# An antibody Fv against a Rap1a immunity protein

The surface our binder covered had a loop rich in glycine and proline, flanked by helices bearing arginines, acidic residues and a tyrosine. It belonged to a Rap1a immunity protein domain-containing protein from Massilia horti. Every structure and binding outcome here was computed rather than measured.

The target: MIFGLLVVVGGYAAGAGKTILFPPQLSSTDFVRQWRGAPGFPADWPPRVQGDKAYAEGYLAAVVDLTQGTKWCSPAQMEPGERDDRVIYAVEKSPTNTNAAKALLDQYVARFPCQ

The starting Fv, numbered sequentially along each chain: VH: EVQLVQSGAEVKKPGASVKVSCKASGYTFTKYSIYWVRQAPGQGLEWIGEINPSNGKTNFNEKFKSRATLTVDTSTSTAYLELSSLRSEDTAVYYCARYGAVEYWGQGTLVTVSS VL: DIQMTQSPSSLSASVGDRVTITCKASQNIYFKLAWFQQKPGKAPKGLIYSADDLYSGVPSRFSGSGSGTDFTLTISSLQPEDFATYYCQQYSKNPYTFGQGTKVEIK

A model of the two together, with the target as the first chain:
Amino acid sequence: MIFGLLVVVGGYAAGAGKTILFPPQLSSTDFVRQWRGAPGFPADWPPRVQGDKAYAEGYLAAVVDLTQGTKWCSPAQMEPGERDDRVIYAVEKSPTNTNAAKALLDQYVARFPCQ
Amino acid sequence: EVQLVQSGAEVKKPGASVKVSCKASGYTFTKYSIYWVRQAPGQGLEWIGEINPSNGKTNFNEKFKSRATLTVDTSTSTAYLELSSLRSEDTAVYYCARYGAVEYWGQGTLVTVSS
Amino acid sequence: DIQMTQSPSSLSASVGDRVTITCKASQNIYFKLAWFQQKPGKAPKGLIYSADDLYSGVPSRFSGSGSGTDFTLTISSLQPEDFATYYCQQYSKNPYTFGQGTKVEIK
Repeated sequence: MIFGLLVVVGGYAAGAGKTILFPPQLSSTDFVRQWRGAPGFPADWPPRVQGDKAYAEGYLAAVVDLTQGTKWCSPAQMEPGERDDRVIYAVEKSPTNTNAAKALLDQYVARFPCQ
Repeated sequence: EVQLVQSGAEVKKPGASVKVSCKASGYTFTKYSIYWVRQAPGQGLEWIGEINPSNGKTNFNEKFKSRATLTVDTSTSTAYLELSSLRSEDTAVYYCARYGAVEYWGQGTLVTVSS
Repeated sequence: DIQMTQSPSSLSASVGDRVTITCKASQNIYFKLAWFQQKPGKAPKGLIYSADDLYSGVPSRFSGSGSGTDFTLTISSLQPEDFATYYCQQYSKNPYTFGQGTKVEIK
């Protein structure tokens, strides 16, 4: 996946009134797969695994940055890594392959409401 | 070719200390953590801890933390495990391994503790 | 500590059989599970990481599945060289504990 991956940049309207945007919307199933990484330090991971994890980390960071403190609130007594693992596990167990950002946000809101 | 070559077998009395070496070759030593596991005769595997050679930081199984010391010598690309206050239940084969999705293990070092 | 319990403790199977080994964690470890193979007198060898990803050079007859607390290693068609003891290990929370092992004997 990461080796030889062509990054397509741009957007255009496709017929039937749909807009095709790049990068393509990330599915929740694909996000969960990309998030997993491997044991140990990234330097020895296969290039695909390294690239997938880096992409997923940036993706999650953007979702968290946009929504934390407004849509949901980070629990003060939980490490961010555990917080995120719980959310991503909940996304993995969901039966539906859907937009990853929506799935992540729904689980942050459900698990960590403000107040 | 990546290799981890460990020091030879040791016989110790209770209360003594042992220092097992693990010499790495075939890669940039400081880029990958080294972890240590042991295996008592006829038993399963037990994680002892790990060390990052680039900065000397360690992460220990709490069971061993008071008695185990992990060090590295970057000039010789060698990692060391020192275990003090030995008891008969410390009799085991001790392995070093390089962390990562491509896995390399030392050949093991038998440490026998007997009176 | 997170306890890892493997089943069965041992099994005998014929060449070509499908073999399934399970590993249960005492608490949620998400996907952070590895499988290892160890032959007598040898260091362990990694088979699977992240519950279902193969280490480099591992034959495709090996596969892993599961998440959370219940995990499975499958050998789709057992070969003579697969006689070994298999261990799971969690790397979710220190200490990174191993299962007690499953010995696979070839008839």

At the outset, the heavy chain covered target G40 to P46. The light chain lay over A38 and P39, paired aspartates with R33 and R36, and reached D85 and Y89. A script made each design from the incumbent, the best design so far.

## Heavy-chain N52->G and V102->S, light-chain Y91->N

This variant was predicted to bind far less avidly than the starting design. Heavy-chain N52 had touched target F41, light-chain Y91 had rested on P39, and heavy-chain V102 had no stable partner. No reliable complex emerged, and this design alone could not assign blame.

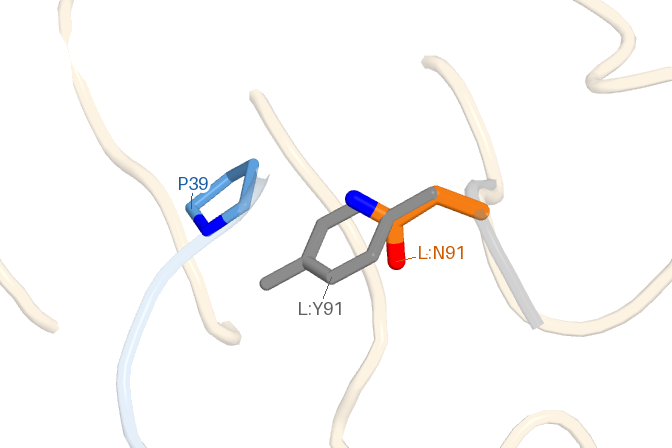
Light-chain Y91->N near target P39, laid onto the earlier pose, with the old side chain gray, the new one orange and the target blue. Only one of the repeated predictions is pictured each time, with dashes for its possible hydrogen bonds; some don't hold up in repeat predictions, and the text doesn't count them.

## Heavy-chain R98->Y

For predicted binding, R98->Y was very harmful. This CDR-H3 arginine had made no lasting target contact, yet the variant could not be placed with confidence. Perhaps the arginine supported the loop's shape.

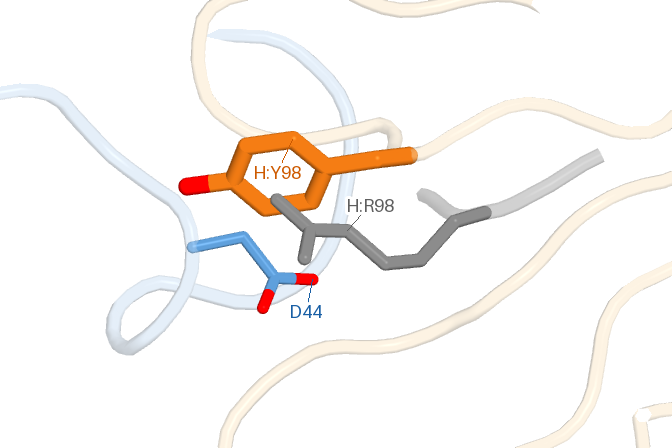
Heavy-chain R98->Y near target D44.

## Heavy-chain Y32->N

Set against the incumbent, Y32->N was predicted to be superior, and it took over. The CDR-H1 tyrosine had leaned on target A43 and D44, whereas asparagine only grazed D44. Meanwhile, heavy-chain E50 and K57 gained contact with F41. Losing the bulky ring may have let the heavy chain settle around that phenylalanine.

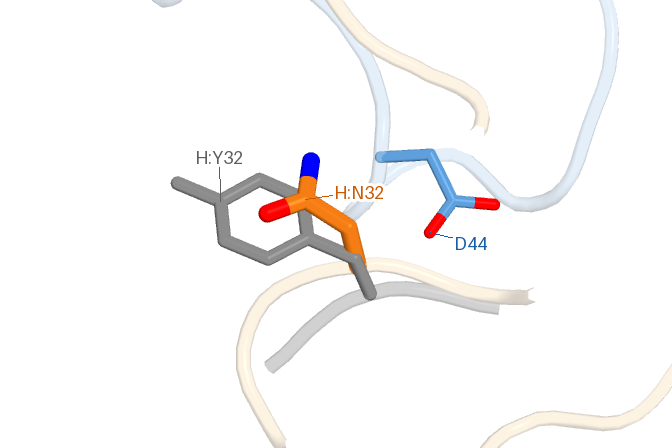
Heavy-chain Y32->N near target D44, with the old binder laid onto the new pose.

## Light-chain Y91->N

For Y91->N alone, the predicted outcome was a large loss of affinity. The CDR-L3 ring had covered target A38 and P39, and asparagine yielded no credible complex. Aromatic faces suit proline rings, and a small amide probably could not stand in. This substitution might have been enough to sink the first design too.

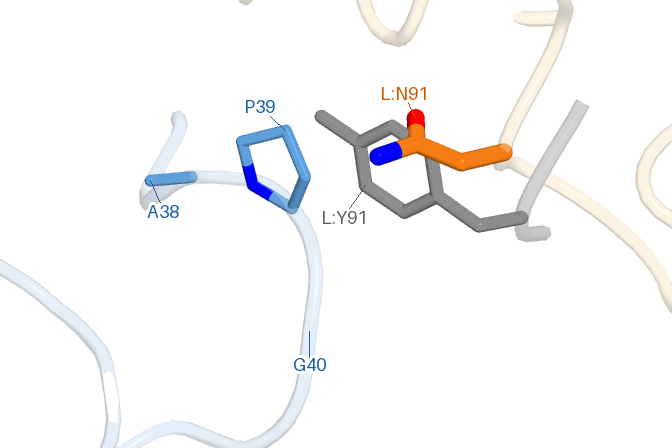
Light-chain Y91->N beside target A38, P39 and G40.

## Light-chain Y30->E

With Y30->E, computed affinity decreased. The CDR-L1 tyrosine had lain against target D85, R86 and Y89. Glutamate kept Y89 but sat close to E92, where like charges presumably repelled. Contacts shifted elsewhere too: light-chain D53 gained a salt bridge with R48, while light-chain K32 lost its bridge to D85.

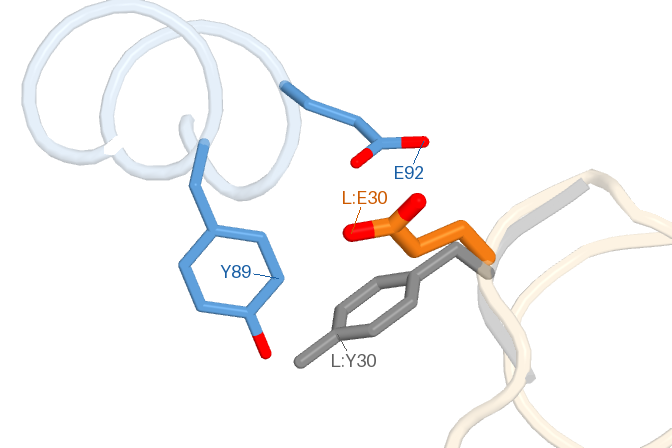
Light-chain Y30->E near target Y89 and E92, with the old binder laid onto the new pose.

## Heavy-chain S33->R and A101->V, light-chain Y55->W

Incorporating these substitutions was expected to reduce affinity sharply. Heavy-chain S33 had touched target F41 and hydrogen-bonded to D44, heavy-chain A101 had met P46, and light-chain Y55 had brushed P39. All three grew, so crowding was plausible, but no dependable structure showed where.

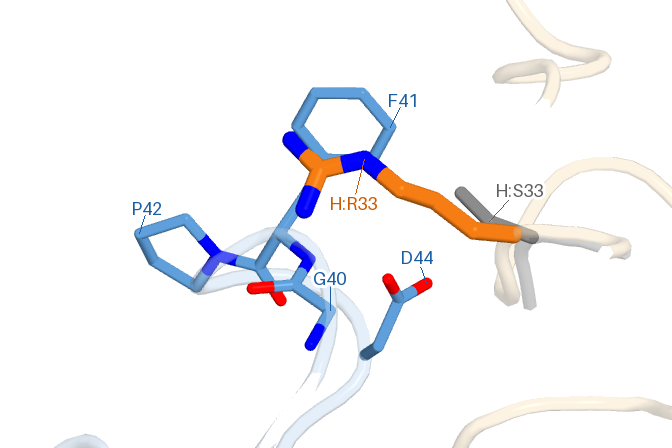
Heavy-chain S33->R near target F41 and D44, laid onto the earlier pose.

## Light-chain Y30->V

The Y30->V variant was predicted to bind less avidly than the incumbent. Valine retained target Y89 but not D85 or R86, and light-chain K32 again lost its salt bridge. As with glutamate, losing hold of D85 may have mattered.

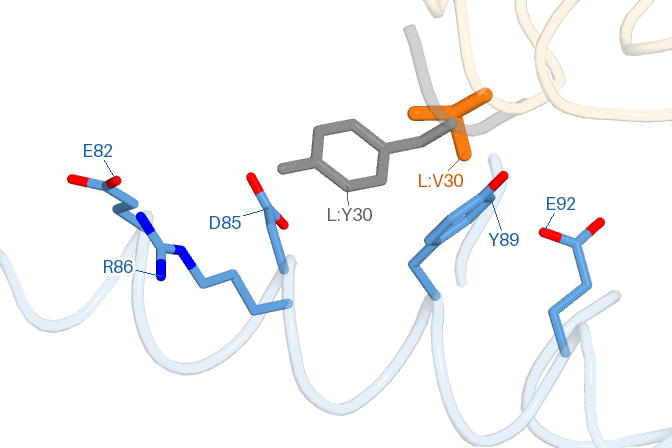
Light-chain Y30->V near target D85, R86 and Y89.

## Heavy-chain N32->G and S33->K, light-chain Y49->K

For modelled binding, this combination was severely harmful. Heavy-chain N32 had only skimmed target D44, but neighbouring S33 had hydrogen-bonded to it. Light-chain Y49, a framework residue, had covered A38, P39 and V49, a nonpolar patch ill suited to lysine. The variant had no trustworthy placement, and the causes remained entangled.

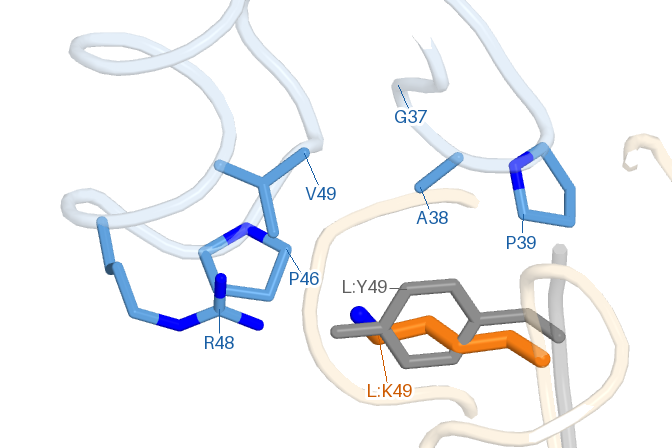
Light-chain Y49->K near target A38, P39 and V49, laid onto the earlier pose.

## Heavy-chain N52->Q, N55->E and T58->I

Compared with the incumbent, this CDR-H2 variant was predicted to bind better, and all three substitutions were carried forward. Glutamine met target F41 as asparagine had, while positions 55 and 58 had no consistent target contact before or after. The contacts did not explain the gain, and no single substitution could claim it.

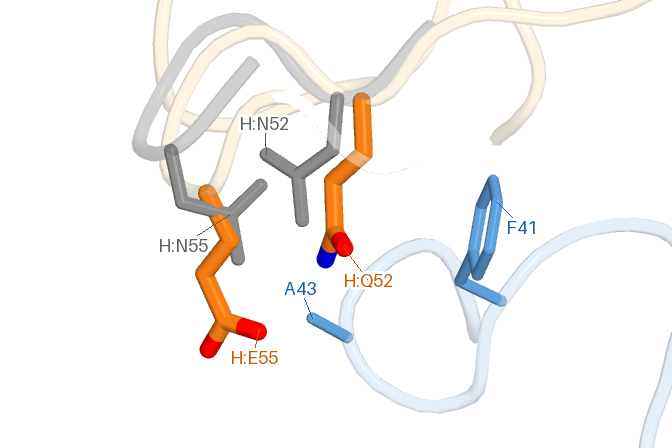
Heavy-chain N52->Q and N55->E near target F41 and A43.

## Light-chain Y96->R

For Y96->R, the prediction was essentially no change in affinity, so the incumbent stayed. The CDR-L3 tyrosine had no regular target partner, and arginine merely brushed G40, which offered no charge to pair with.

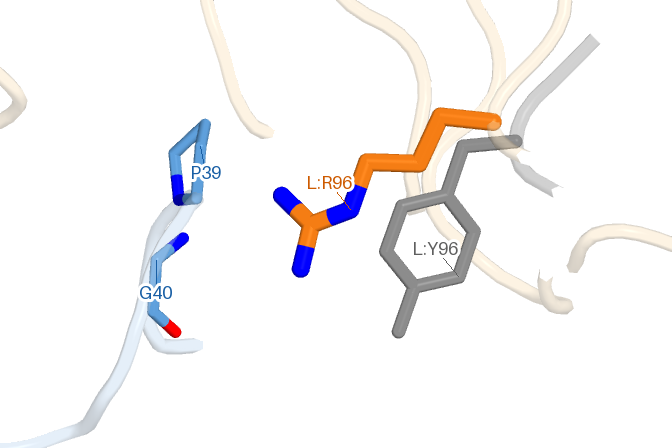
Light-chain Y96->R near target P39 and G40.

## Light-chain Y30->F, S50->K and Y55->L

With these substitutions, computed affinity fell far below the incumbent's, and no convincing complex formed. Phenylalanine lacked the hydroxyl of Y30, which had hydrogen-bonded to target E82. S50 had nestled against target R36 and G37, where lysine would add bulk and positive charge beside an arginine. Y55 had hardly reached P39. Any of them could have contributed.

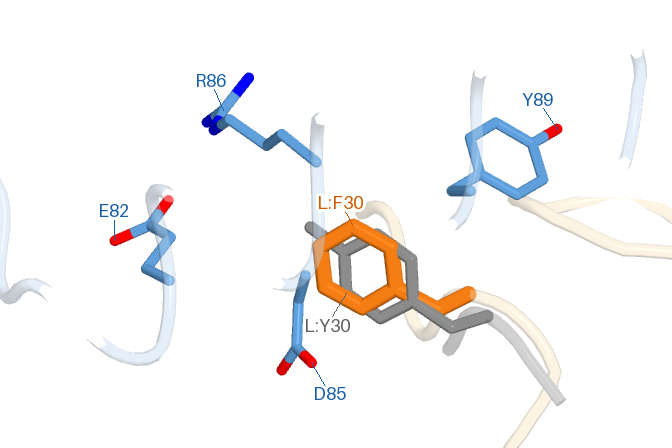
Light-chain Y30->F near target E82, D85, R86 and Y89.

## Heavy-chain Y99->L

Incorporating Y99->L was expected to reduce affinity. The CDR-H3 tyrosine had spanned target P39, G40 and D44. Leucine kept only D44, and heavy-chain S33 lost touch with F41. The shorter side chain apparently could not cover the loop.

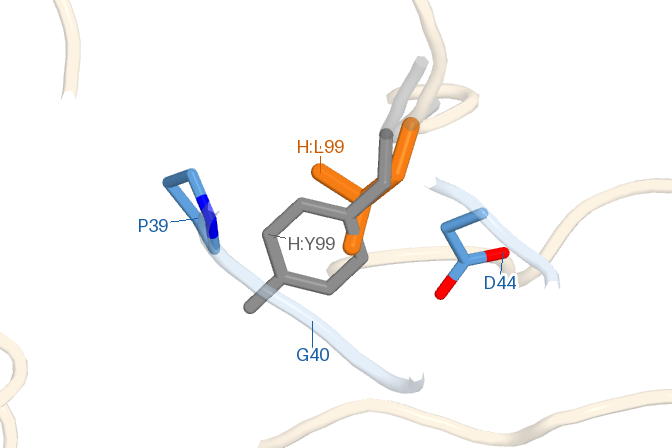
Heavy-chain Y99->L beside target P39, G40 and D44.

## Heavy-chain S33->A, light-chain N28->P and Y30->L

This variant was predicted to bind less avidly than the incumbent. Alanine kept target F41 and the backbone hydrogen bond to D44, but lost serine's side-chain bond. Proline, like asparagine, stayed marginal near Y89. Leucine shifted toward I88 and E92, leaving D85, as did light-chain K32. Either chain's losses might have outweighed the new light-chain contacts with R36 and E92.

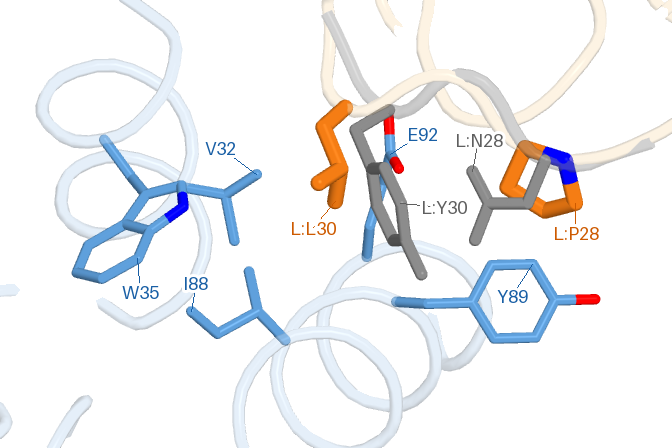
Light-chain Y30->L and N28->P near target I88, Y89 and E92, with the old binder laid onto the new pose.

## Heavy-chain Y99->W

For predicted binding, Y99->W was harmful. Tryptophan held target P39 and G40 but gave up D44, the reverse of leucine. Tyrosine seemed to have the right shape to reach both sides.

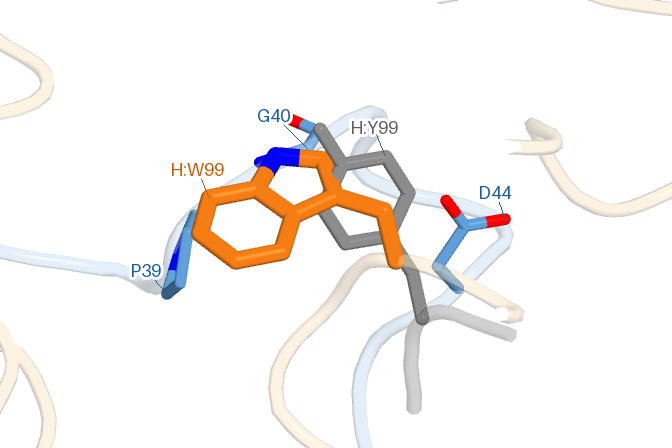
Heavy-chain Y99->W beside target P39, G40 and D44.

## Heavy-chain K57->W

Set against the incumbent, K57->W was about indistinguishable in modelled binding and was not kept. Both side chains lay against target F41, suggesting that lysine's hydrocarbon stem already served this CDR-H2 position adequately.

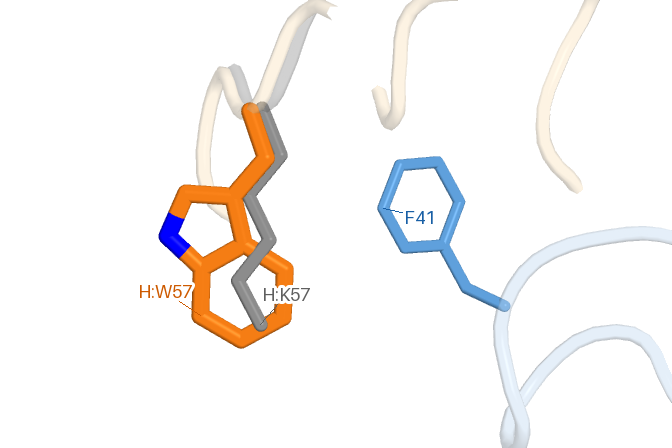
Heavy-chain K57->W beside target F41.

## Light-chain Y30->R

For Y30->R, the predicted outcome was a gain of affinity, and it became the incumbent. Arginine gave up tyrosine's contacts with target E82 and R86, but kept Y89 and formed salt bridges with D85 and E92. Light-chain N28 gained a hydrogen bond to Y89, while light-chain S67 lost one to K93. Light-chain K32 released D85, as it had with glutamate, valine and leucine, but this time position 30 took up that aspartate. A long, positive side chain evidently suited this acidic helix face.

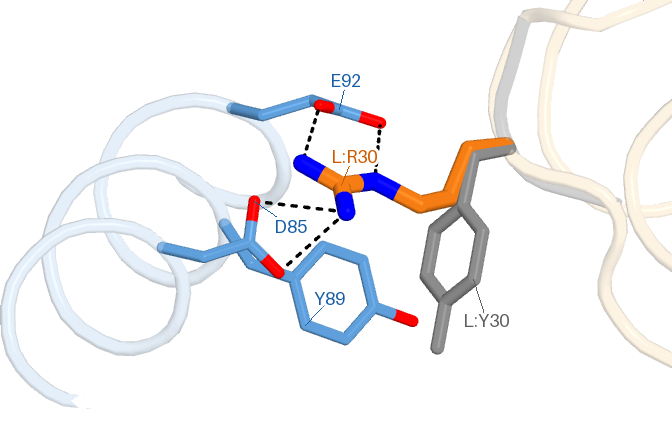
Light-chain Y30->R beside target D85, Y89 and E92, with the old binder laid onto the new pose.

## What this target wanted

The best design carried heavy-chain Y32->N, N52->Q, N55->E and T58->I with light-chain Y30->R. It was predicted to bind far better than the start, with a confidently modelled interface.

Its sequence: VH: EVQLVQSGAEVKKPGASVKVSCKASGYTFTKNSIYWVRQAPGQGLEWIGEIQPSEGKINFNEKFKSRATLTVDTSTSTAYLELSSLRSEDTAVYYCARYGAVEYWGQGTLVTVSS VL: DIQMTQSPSSLSASVGDRVTITCKASQNIRFKLAWFQQKPGKAPKGLIYSADDLYSGVPSRFSGSGSGTDFTLTISSLQPEDFATYYCQQYSKNPYTFGQGTKVEIK

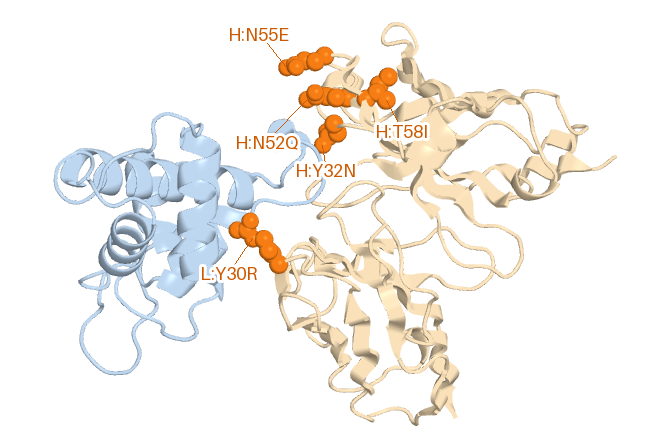
The whole final complex, target pale blue and binder pale orange, with side chains that differ from the start as orange spheres.

The predictions favored tyrosines over the target's A38 to G40 loop, at light-chain 91 and heavy-chain 99. Light-chain Y49 lay there too, though it was never changed alone. Around target F41 and D44, they favored asparagine over tyrosine at heavy-chain 32, and retained the small, hydrogen-bonding S33, with E50, Q52 and K57 against the ring.

On the helices, the models favored complementary charge: light-chain R30 for target D85 and E92, and the untested light-chain D52 and D53 for the arginines R33, R36 and R48.

They argued against glutamate or valine at light-chain 30, asparagine at light-chain 91, and leucine or tryptophan at heavy-chain 99. Long basic residues at heavy-chain 33 or light-chain 49 and 50 looked risky, though only in combinations. And they favored keeping heavy-chain R98, which mattered without steadily touching the target.